Tuning a nanobody against the C-terminal domain of Chitinophaga TonB

The target is the C-terminal region of a TonB protein from Chitinophaga: MNVFTQVDHMPEYPGGKAALAKFLVKNFRYPEQEQFQATFFCRFVIDTTGKVIAAGILNKSLAEWSPAERALVNAVTKMPKWKPGSCAGKVVPVLFVLPLRL

The starting binder is a 120-residue nanobody: QVQLQESGGGLVQAGGSLRLSCAASGSTFFIYLRGWYRQAPGKQRELLASITRGGSTNYADSVKDRFTISRDNAKNTVYLQINSLKPEDTAVYYCNSRLNVLPGVTLDYWGQGTQVTVSS

In silico complex, binder last:
Amino acid sequence: MNVFTQVDHMPEYPGGKAALAKFLVKNFRYPEQEQFQATFFCRFVIDTTGKVIAAGILNKSLAEWSPAERALVNAVTKMPKWKPGSCAGKVVPVLFVLPLRL
Amino acid sequence: QVQLQESGGGLVQAGGSLRLSCAASGSTFFIYLRGWYRQAPGKQRELLASITRGGSTNYADSVKDRFTISRDNAKNTVYLQINSLKPEDTAVYYCNSRLNVLPGVTLDYWGQGTQVTVSS
């Protein structure tokens, strides 16, 4: 699968950024670990059907994920279908990087 | 979701004191800023005091010598101590919690308000 990083129309979360923020507030359960992590870079692919796949942490292998990062990835996998991205009038799979700053 | 529950309002004589409480529940980890506001009939809601996640406080000039914001992190609760109360302090007092989640998006949650009435 060829995943795009630059497209004419990026994938869109249903209801926009405000709805996505509310989803994260509801579904991202910070673990009881007491270390505060202020910044996250979650990555995932929105496929041609709008499904979230291949969720992870940008530039980190699974063994490098913090407990908080694991919790974020778990929340992201629960997202509803997005509006898929498109390039030149065609729906394509798109890599999306989701930055969180707490 | 974040839910805010206010308490501690009531009727008090001029010169008296009250301590208002605002307990937060739900996804409180995201809360960056907590604040107290009031709104008297026919007036705009005004910010009285705020406290950041790091503990920095800010006060409106009109109340800084009489009001104190504080918190109990174990209870996810912020307080407003309101001293030397005057009839002009009569208002509905609201707590607010502001969340940072995504760049460019700010979420605000409000309590229902608690009435403070100061009699002469």

The site has a helical stretch running from target K17 to V25, a strand from target L98 to R101, and the target loop residues F28, Y30, F36 and L102. It is mostly hydrophobic. In the starting design, the binder's CDR3 lies against the helix and strand, with a backbone-to-backbone hydrogen bond between binder V101 and target R101, while F29 and F30 of its CDR1 reach the loop residues.

Nothing here has been measured: structures and effects on binding are all model predictions. Numbering is sequential along each chain, with no antibody scheme applied, and every edit is to the binder. Each variant is compared with the parent sequence, meaning the best design so far, and its edits carry forward only if it becomes the new parent.

Under the L102→I variant, interaction with the target is predicted to be favoured. This CDR3 side chain sits between the helix and strand, where isoleucine keeps leucine's contacts with target L20, A21, L24 and L98 but loses target L100. Binder V101 picks up that residue, while some other packing and the hydrogen bond from binder P103 to target K17 disappear. The contacts don't clearly explain the gain. This variant becomes the parent sequence.

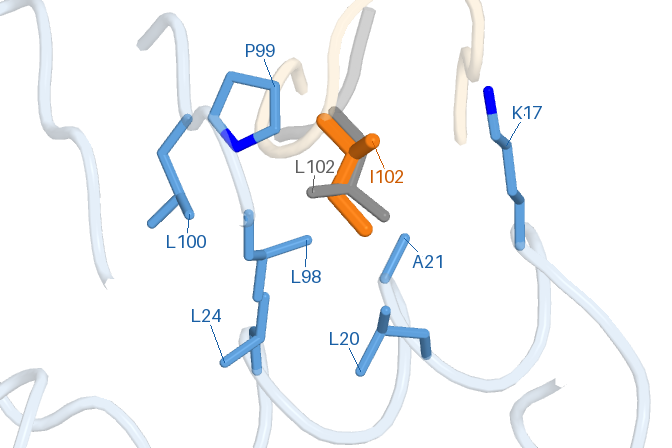
L102→I, with the old side chain in gray, the new one in orange, and target residues including L20, L24 and L98 in blue. In every panel, a dashed line is a polar contact in that particular model; the description keeps to bonds found in a majority of the models.

The modelled interaction between the target and the F30→D + I102→L + P103→L variant suffers badly, and no reliable pose emerges. In the parent, binder F30 rests on target V25, F28 and L102, and binder P103 on target P99 and L100. Leucine at binder 102 only restores the starting residue, so the likelier causes are a charge on a nonpolar patch and the loss of proline's stiffness.

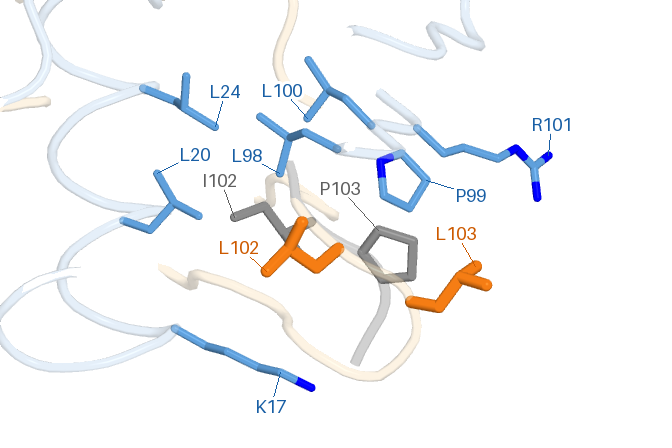
I102→L and P103→L beside target L20, L24, L98 and P99.

Judged against the parent sequence, the F30→Y + I102→V + L107→I variant's predicted hold on the target is far looser. The tyrosine touches only target Y30, the valine keeps only target A21, and the isoleucine keeps target K22 but loses A21. Valine seems too short to reach the surrounding target leucines, though all three positions lose packing and may share the blame.

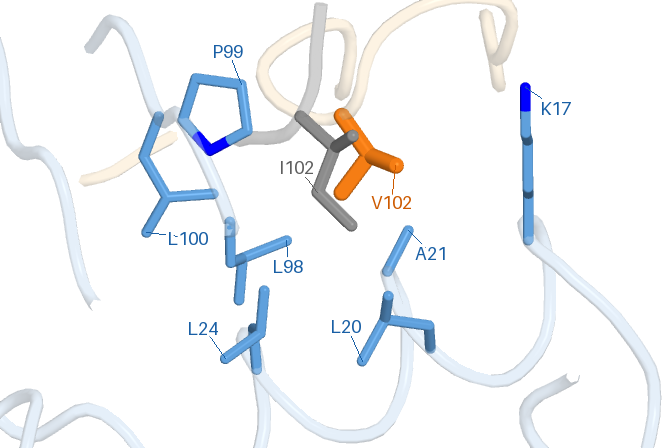
I102→V among target L20, A21, L24 and L98.

The N100→D + I102→V + V105→I variant's affinity is estimated to be far lower than that of the parent sequence. It cannot be placed with confidence, so only the old contacts offer clues. The edits put a charge where binder N100 meets target L102, shorten the side chain between helix and strand, and add bulk beside target K17 and A21. Any of these could contribute.

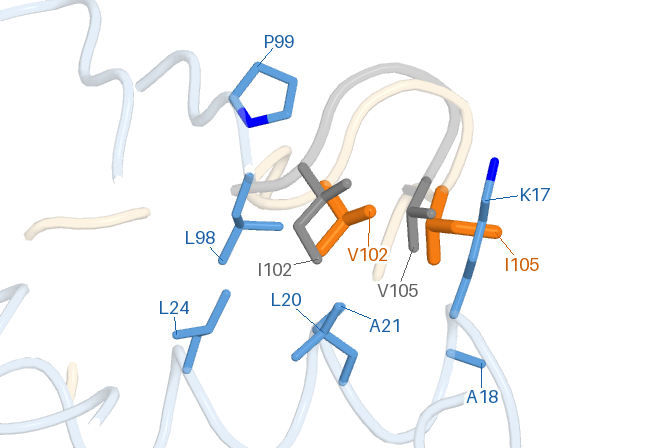
I102→V and V105→I with target K17, A21, L24 and L98.

Under the F29→E + N100→L + I102→L variant, binding is expected to be strongly disfavoured. Binder F29 touches target Y30, F36 and L102, whereas glutamate keeps only Y30. Binder position 100 leaves target L102 and just grazes target R101, and binder position 102 keeps its partners. That points toward the first two edits, plausibly including the loss of a ring from an aromatic cluster.

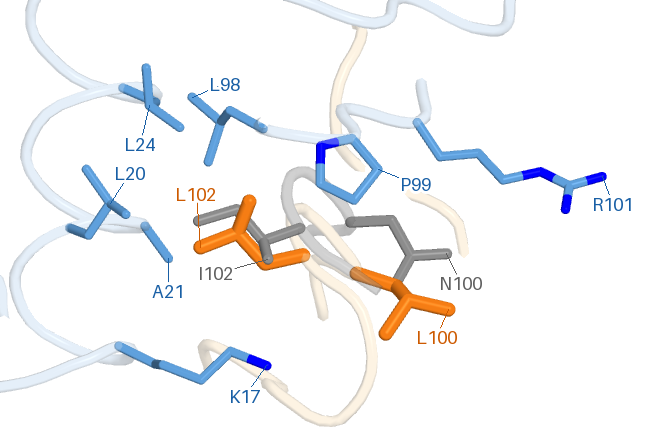
I102→L and N100→L with target L20, L24, L98 and R101.

The computed interaction between the target and the S27→V + F30→L + V101→Y variant suffers heavily, leaving no dependable pose. Valine lacks the hydroxyl with which binder S27 can bond to the backbone of target V25, and leucine removes the ring beside target F28. Tyrosine may also crowd the spot where binder V101 pairs with the target strand. These effects can't be separated here.

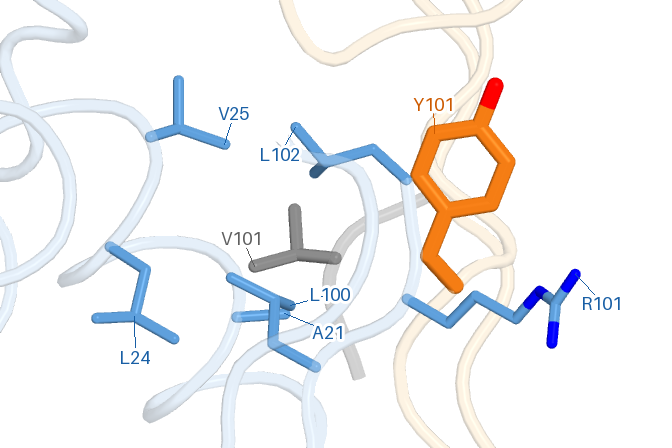
V101→Y near target L24, L100 and R101.

Against the parent sequence, the V101→F + I102→S + P103→F variant's modelled hold is looser. The binder shifts, and its new F103 takes over the patch on target L20, A21, L24 and L98, while the serine bonds to the backbone of target P99. Binder F101 lies on the helix without the backbone bond to target R101, and binder F29 leaves target Y30 and F36. Refilling the hydrophobic patch apparently doesn't make up for those losses.

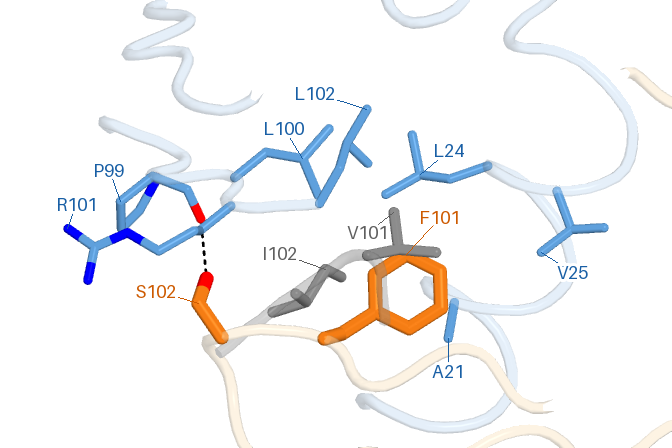
V101→F and I102→S with target L24, V25, P99 and R101.

The F29→Y + L99→W + L107→W variant's estimated affinity is far below the parent's, and its placement is uncertain. In the parent, binder L99 lies on target V25, binder L107 on target A21 and K22, and binder F29 among the loop residues. Two tryptophans may be too bulky against the helix, although the added hydroxyl at position 29 could also matter.

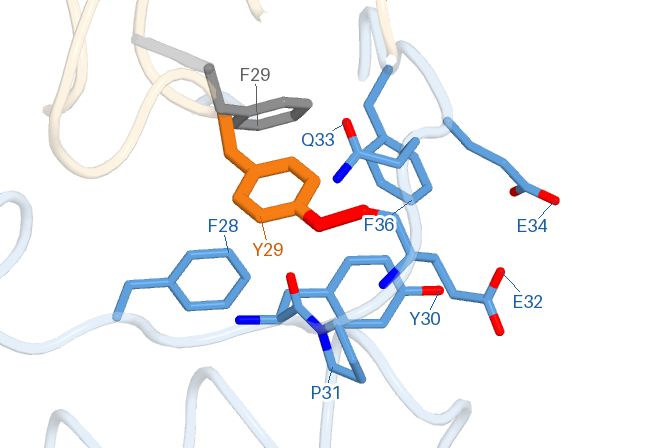
F29→Y near target F28, Y30 and F36.

Under the I31→L + R53→P + I102→L variant, interaction with the target is predicted to be favoured. The pose shifts, and binder position 31, previously without a steady contact, now sits against target L24, V25, F28 and L102. Binder F30 moves onto target Y30 and F36, binder Y32 reaches target V25, and position 53 in CDR2 trades target F36 for target L102. Binder S27 lets go of target V25, and binder F29 of target Y30, while binder position 102 keeps its partners. The new hydrophobic packing by CDR1 plausibly outweighs the losses, but no single edit can be credited. All three pass into the new parent sequence.

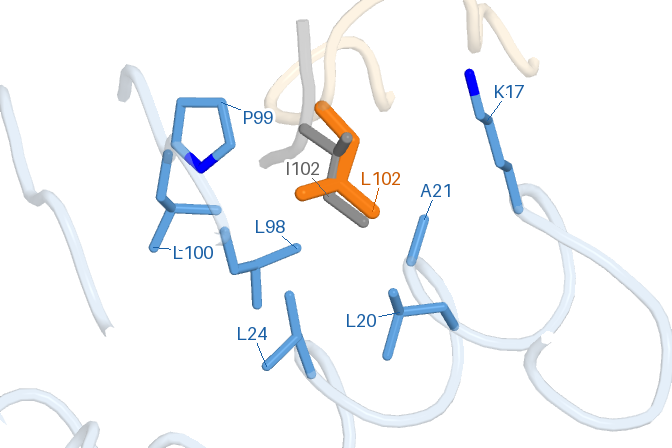
I102→L among target L20, A21, L24 and L98.

The predicted interaction between the target and the V101→A variant suffers. Alanine keeps the backbone bond to target R101 and still touches target L100 and L102, but no longer packs against R101. Binder L31 also loses target L24, and binder L107 loses target A18. The thinner packing may be the cost in this background, even though binder P53 gains target F36.

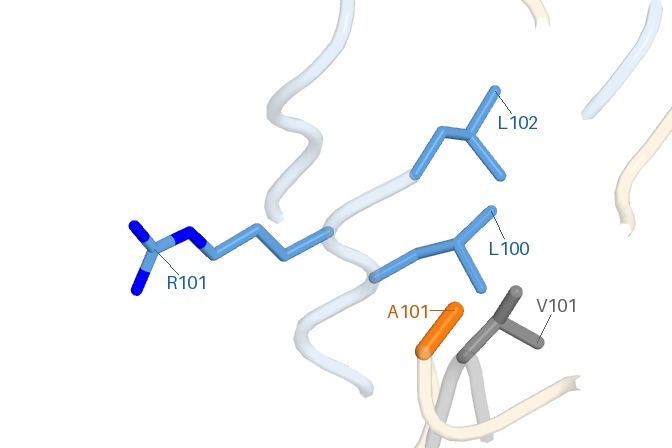
V101→A beside target L100, R101 and L102.

Compared with the parent sequence, the G104→Y variant's computed hold is much looser, with no trustworthy pose. Binder G104 has no steady target contact to lose. Glycine may allow a turn in CDR3 that other residues make poorly, or there may be no room for a ring.

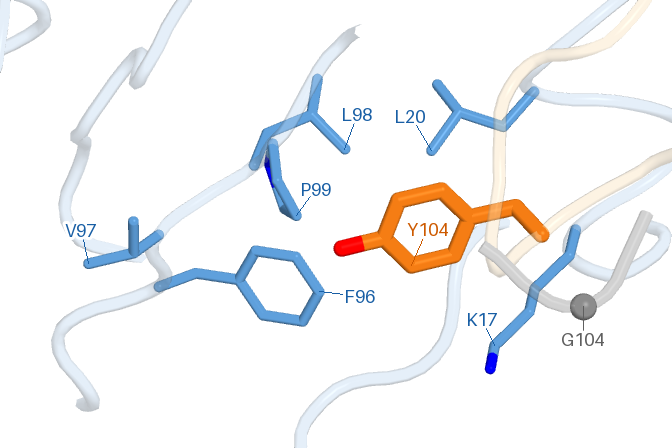
G104→Y, laid onto the parent's pose, near target K17, F96, L98 and P99.

The L33→A + L99→S + G104→Y variant's affinity is estimated to be much lower than the parent's. Binder positions 33 and 104 make no steady target contact before or after. Binder L99 covers target A21 and V25, whereas the small, polar serine only brushes V25. That probably hurts, but G104→Y is already very costly alone, so the serine's share is unknown.

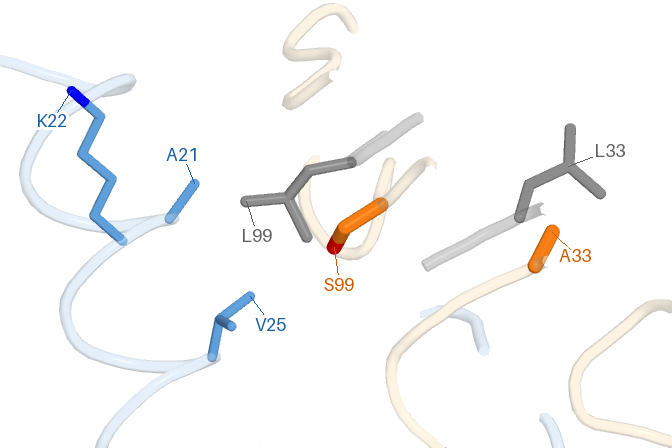
L99→S and L33→A with target A21, K22 and V25.

Under the R98→K variant, binding is expected to be essentially unaffected. Neither side chain makes steady contact with the target, and the swap preserves the positive charge at the base of CDR3. The parent sequence stays as it is.

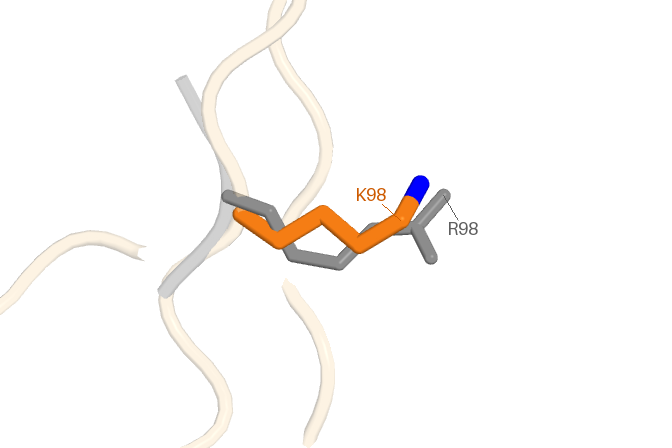
R98→K, with no target residue near enough to draw.

The modelled interaction between the target and the L107→K variant suffers severely. Leucine rests on target A18 and K22, while lysine finds no steady partner. A likely reason is that the edit swaps hydrophobic packing for a positive charge beside a helix that already carries target K17 and K22.

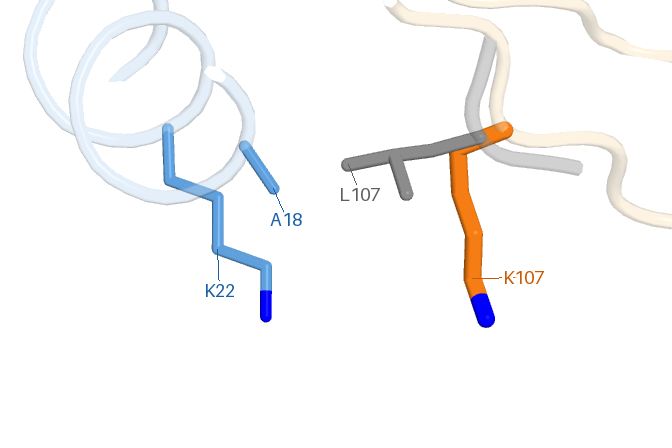
L107→K beside target A18 and K22.

Judged against the parent sequence, the N100→F variant's predicted hold is far looser, and the model settles on no clear pose. Binder N100 only grazes target R101, so direct contacts don't explain the drop. The asparagine may help shape CDR3.

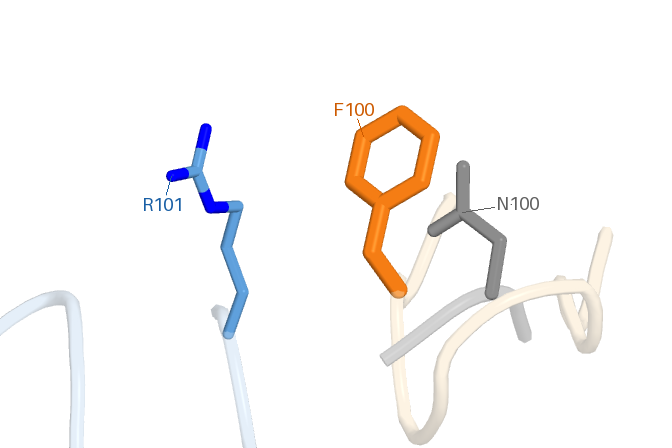
N100→F beside target R101.

The Y32→D + P53→R + N100→S variant's estimated affinity falls far below the parent's. Aspartate gives up the tyrosine's contact with target V25, arginine returns to target F36, and serine, like asparagine, only skims target R101. The pose shifts and some starting contacts reappear, while binder F30 loses target Y30 and F36, and binder L31 loses target L24. Together the edits seem to undo the parent's CDR1 arrangement.

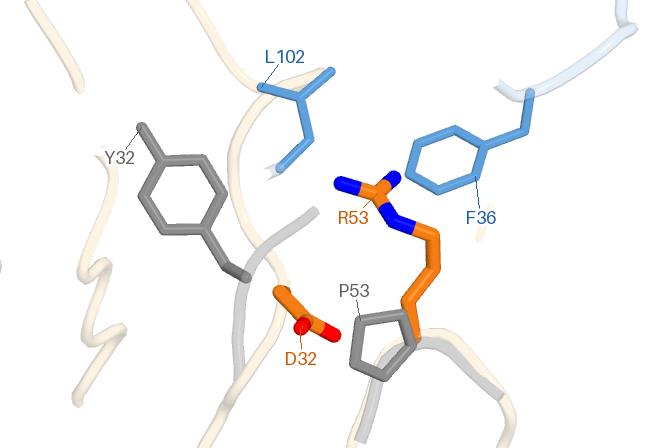
P53→R and Y32→D near target F36 and L102, with the old binder laid onto the new pose.

Under the V105→T variant, the interaction is predicted to be about the same. Threonine is close to valine in shape, keeps the contact with target K17 and adds target A18, suggesting that this edge of the site tolerates a hydroxyl. The parent sequence keeps valine.

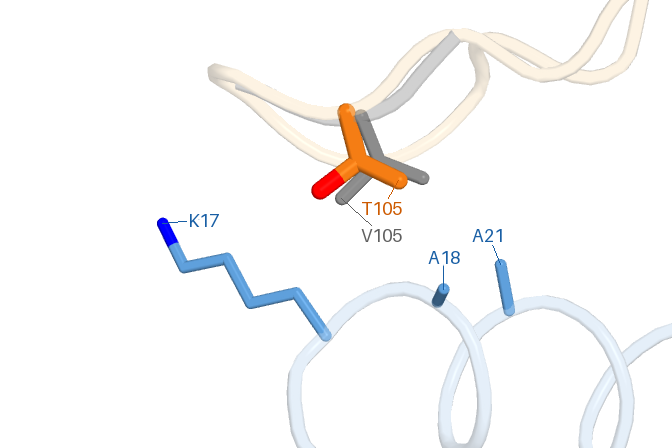
V105→T beside target K17, A18 and A21.

The computed interaction between the target and the T28→L + N100→E + V105→D variant suffers greatly, and no convincing pose remains. In the parent, binder T28 and N100 hardly reach the target, and binder V105 lies against target K17. An acid near that lysine might look attractive, but two new charges in CDR3, one replacing N100, may disturb the loop more than any salt bridge could repay.

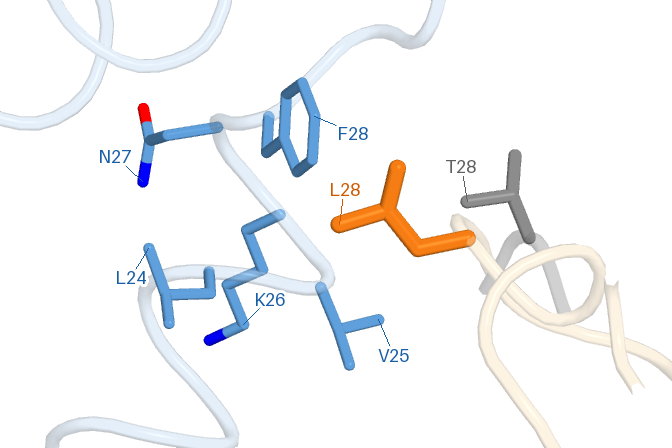
T28→L, laid onto the parent's pose, near target V25, K26 and N27.

Against the parent sequence, the R98→K + L99→F + V101→A variant's predicted hold is firmer. Lysine stays clear of the target, phenylalanine lays a broader face on the same target A21 and V25, and alanine keeps the backbone bond to target R101 while losing target L100. Binder L31 trades target L24 and V25 for Y30, binder P53 gains target F36, and binder V105 gains target A21. Since R98→K alone is neutral and V101→A alone is unfavourable, L99→F is the likely contributor, though it is never tested alone and may depend on the smaller residue at 101. All three edits are kept.

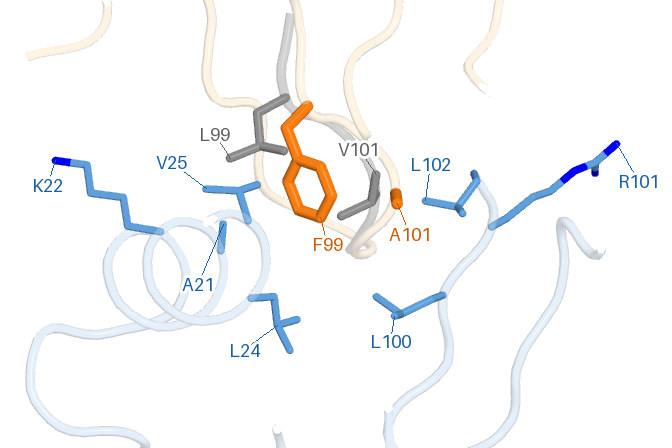
V101→A and L99→F with target A21, V25, R101 and L102.

That variant is the best overall, with a confidently modelled interface and predicted binding far better than the start's. It carries I31→L + R53→P + R98→K + L99→F + V101→A, and its sequence is: QVQLQESGGGLVQAGGSLRLSCAASGSTFFLYLRGWYRQAPGKQRELLASITPGGSTNYADSVKDRFTISRDNAKNTVYLQINSLKPEDTAVYYCNSKFNALPGVTLDYWGQGTQVTVSS

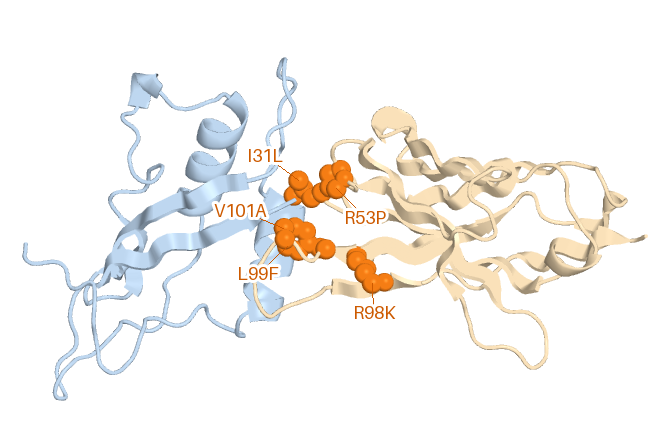
The final complex, with the target in pale blue, the binder in pale orange, and side chains that differ from the start as orange spheres.

For this target, the predictions favour hydrophobic coverage of helix, strand and loops together. At the centre, binder position 102 needs leucine or isoleucine to reach target L20, A21, L24 and L98. Binder position 101 pairs its backbone with target R101 and suits a small side chain: valine, or alanine when accompanied by F99 and K98. Binder F99, V105 and L107 cover the helix, with threonine tolerated at 105, and binder P103 rests on target P99. On the loop side, the favoured arrangement has binder F30 on target Y30 and F36, binder L31 on target F28, Y30 and L102, and binder P53 on target F36 and L102, with binder Y32 nearby on target V25.

The clearest things to avoid, each predicted to be very costly alone, are tyrosine in place of binder G104, phenylalanine in place of binder N100, and lysine at binder 107. The first two positions scarcely touch the target, so a lack of contacts doesn't make a residue free to change. Every variant that replaces N100, adds an acidic residue, or shrinks binder 102 to valine or serine also fares worse in the predictions, though that evidence comes mostly from combined edits.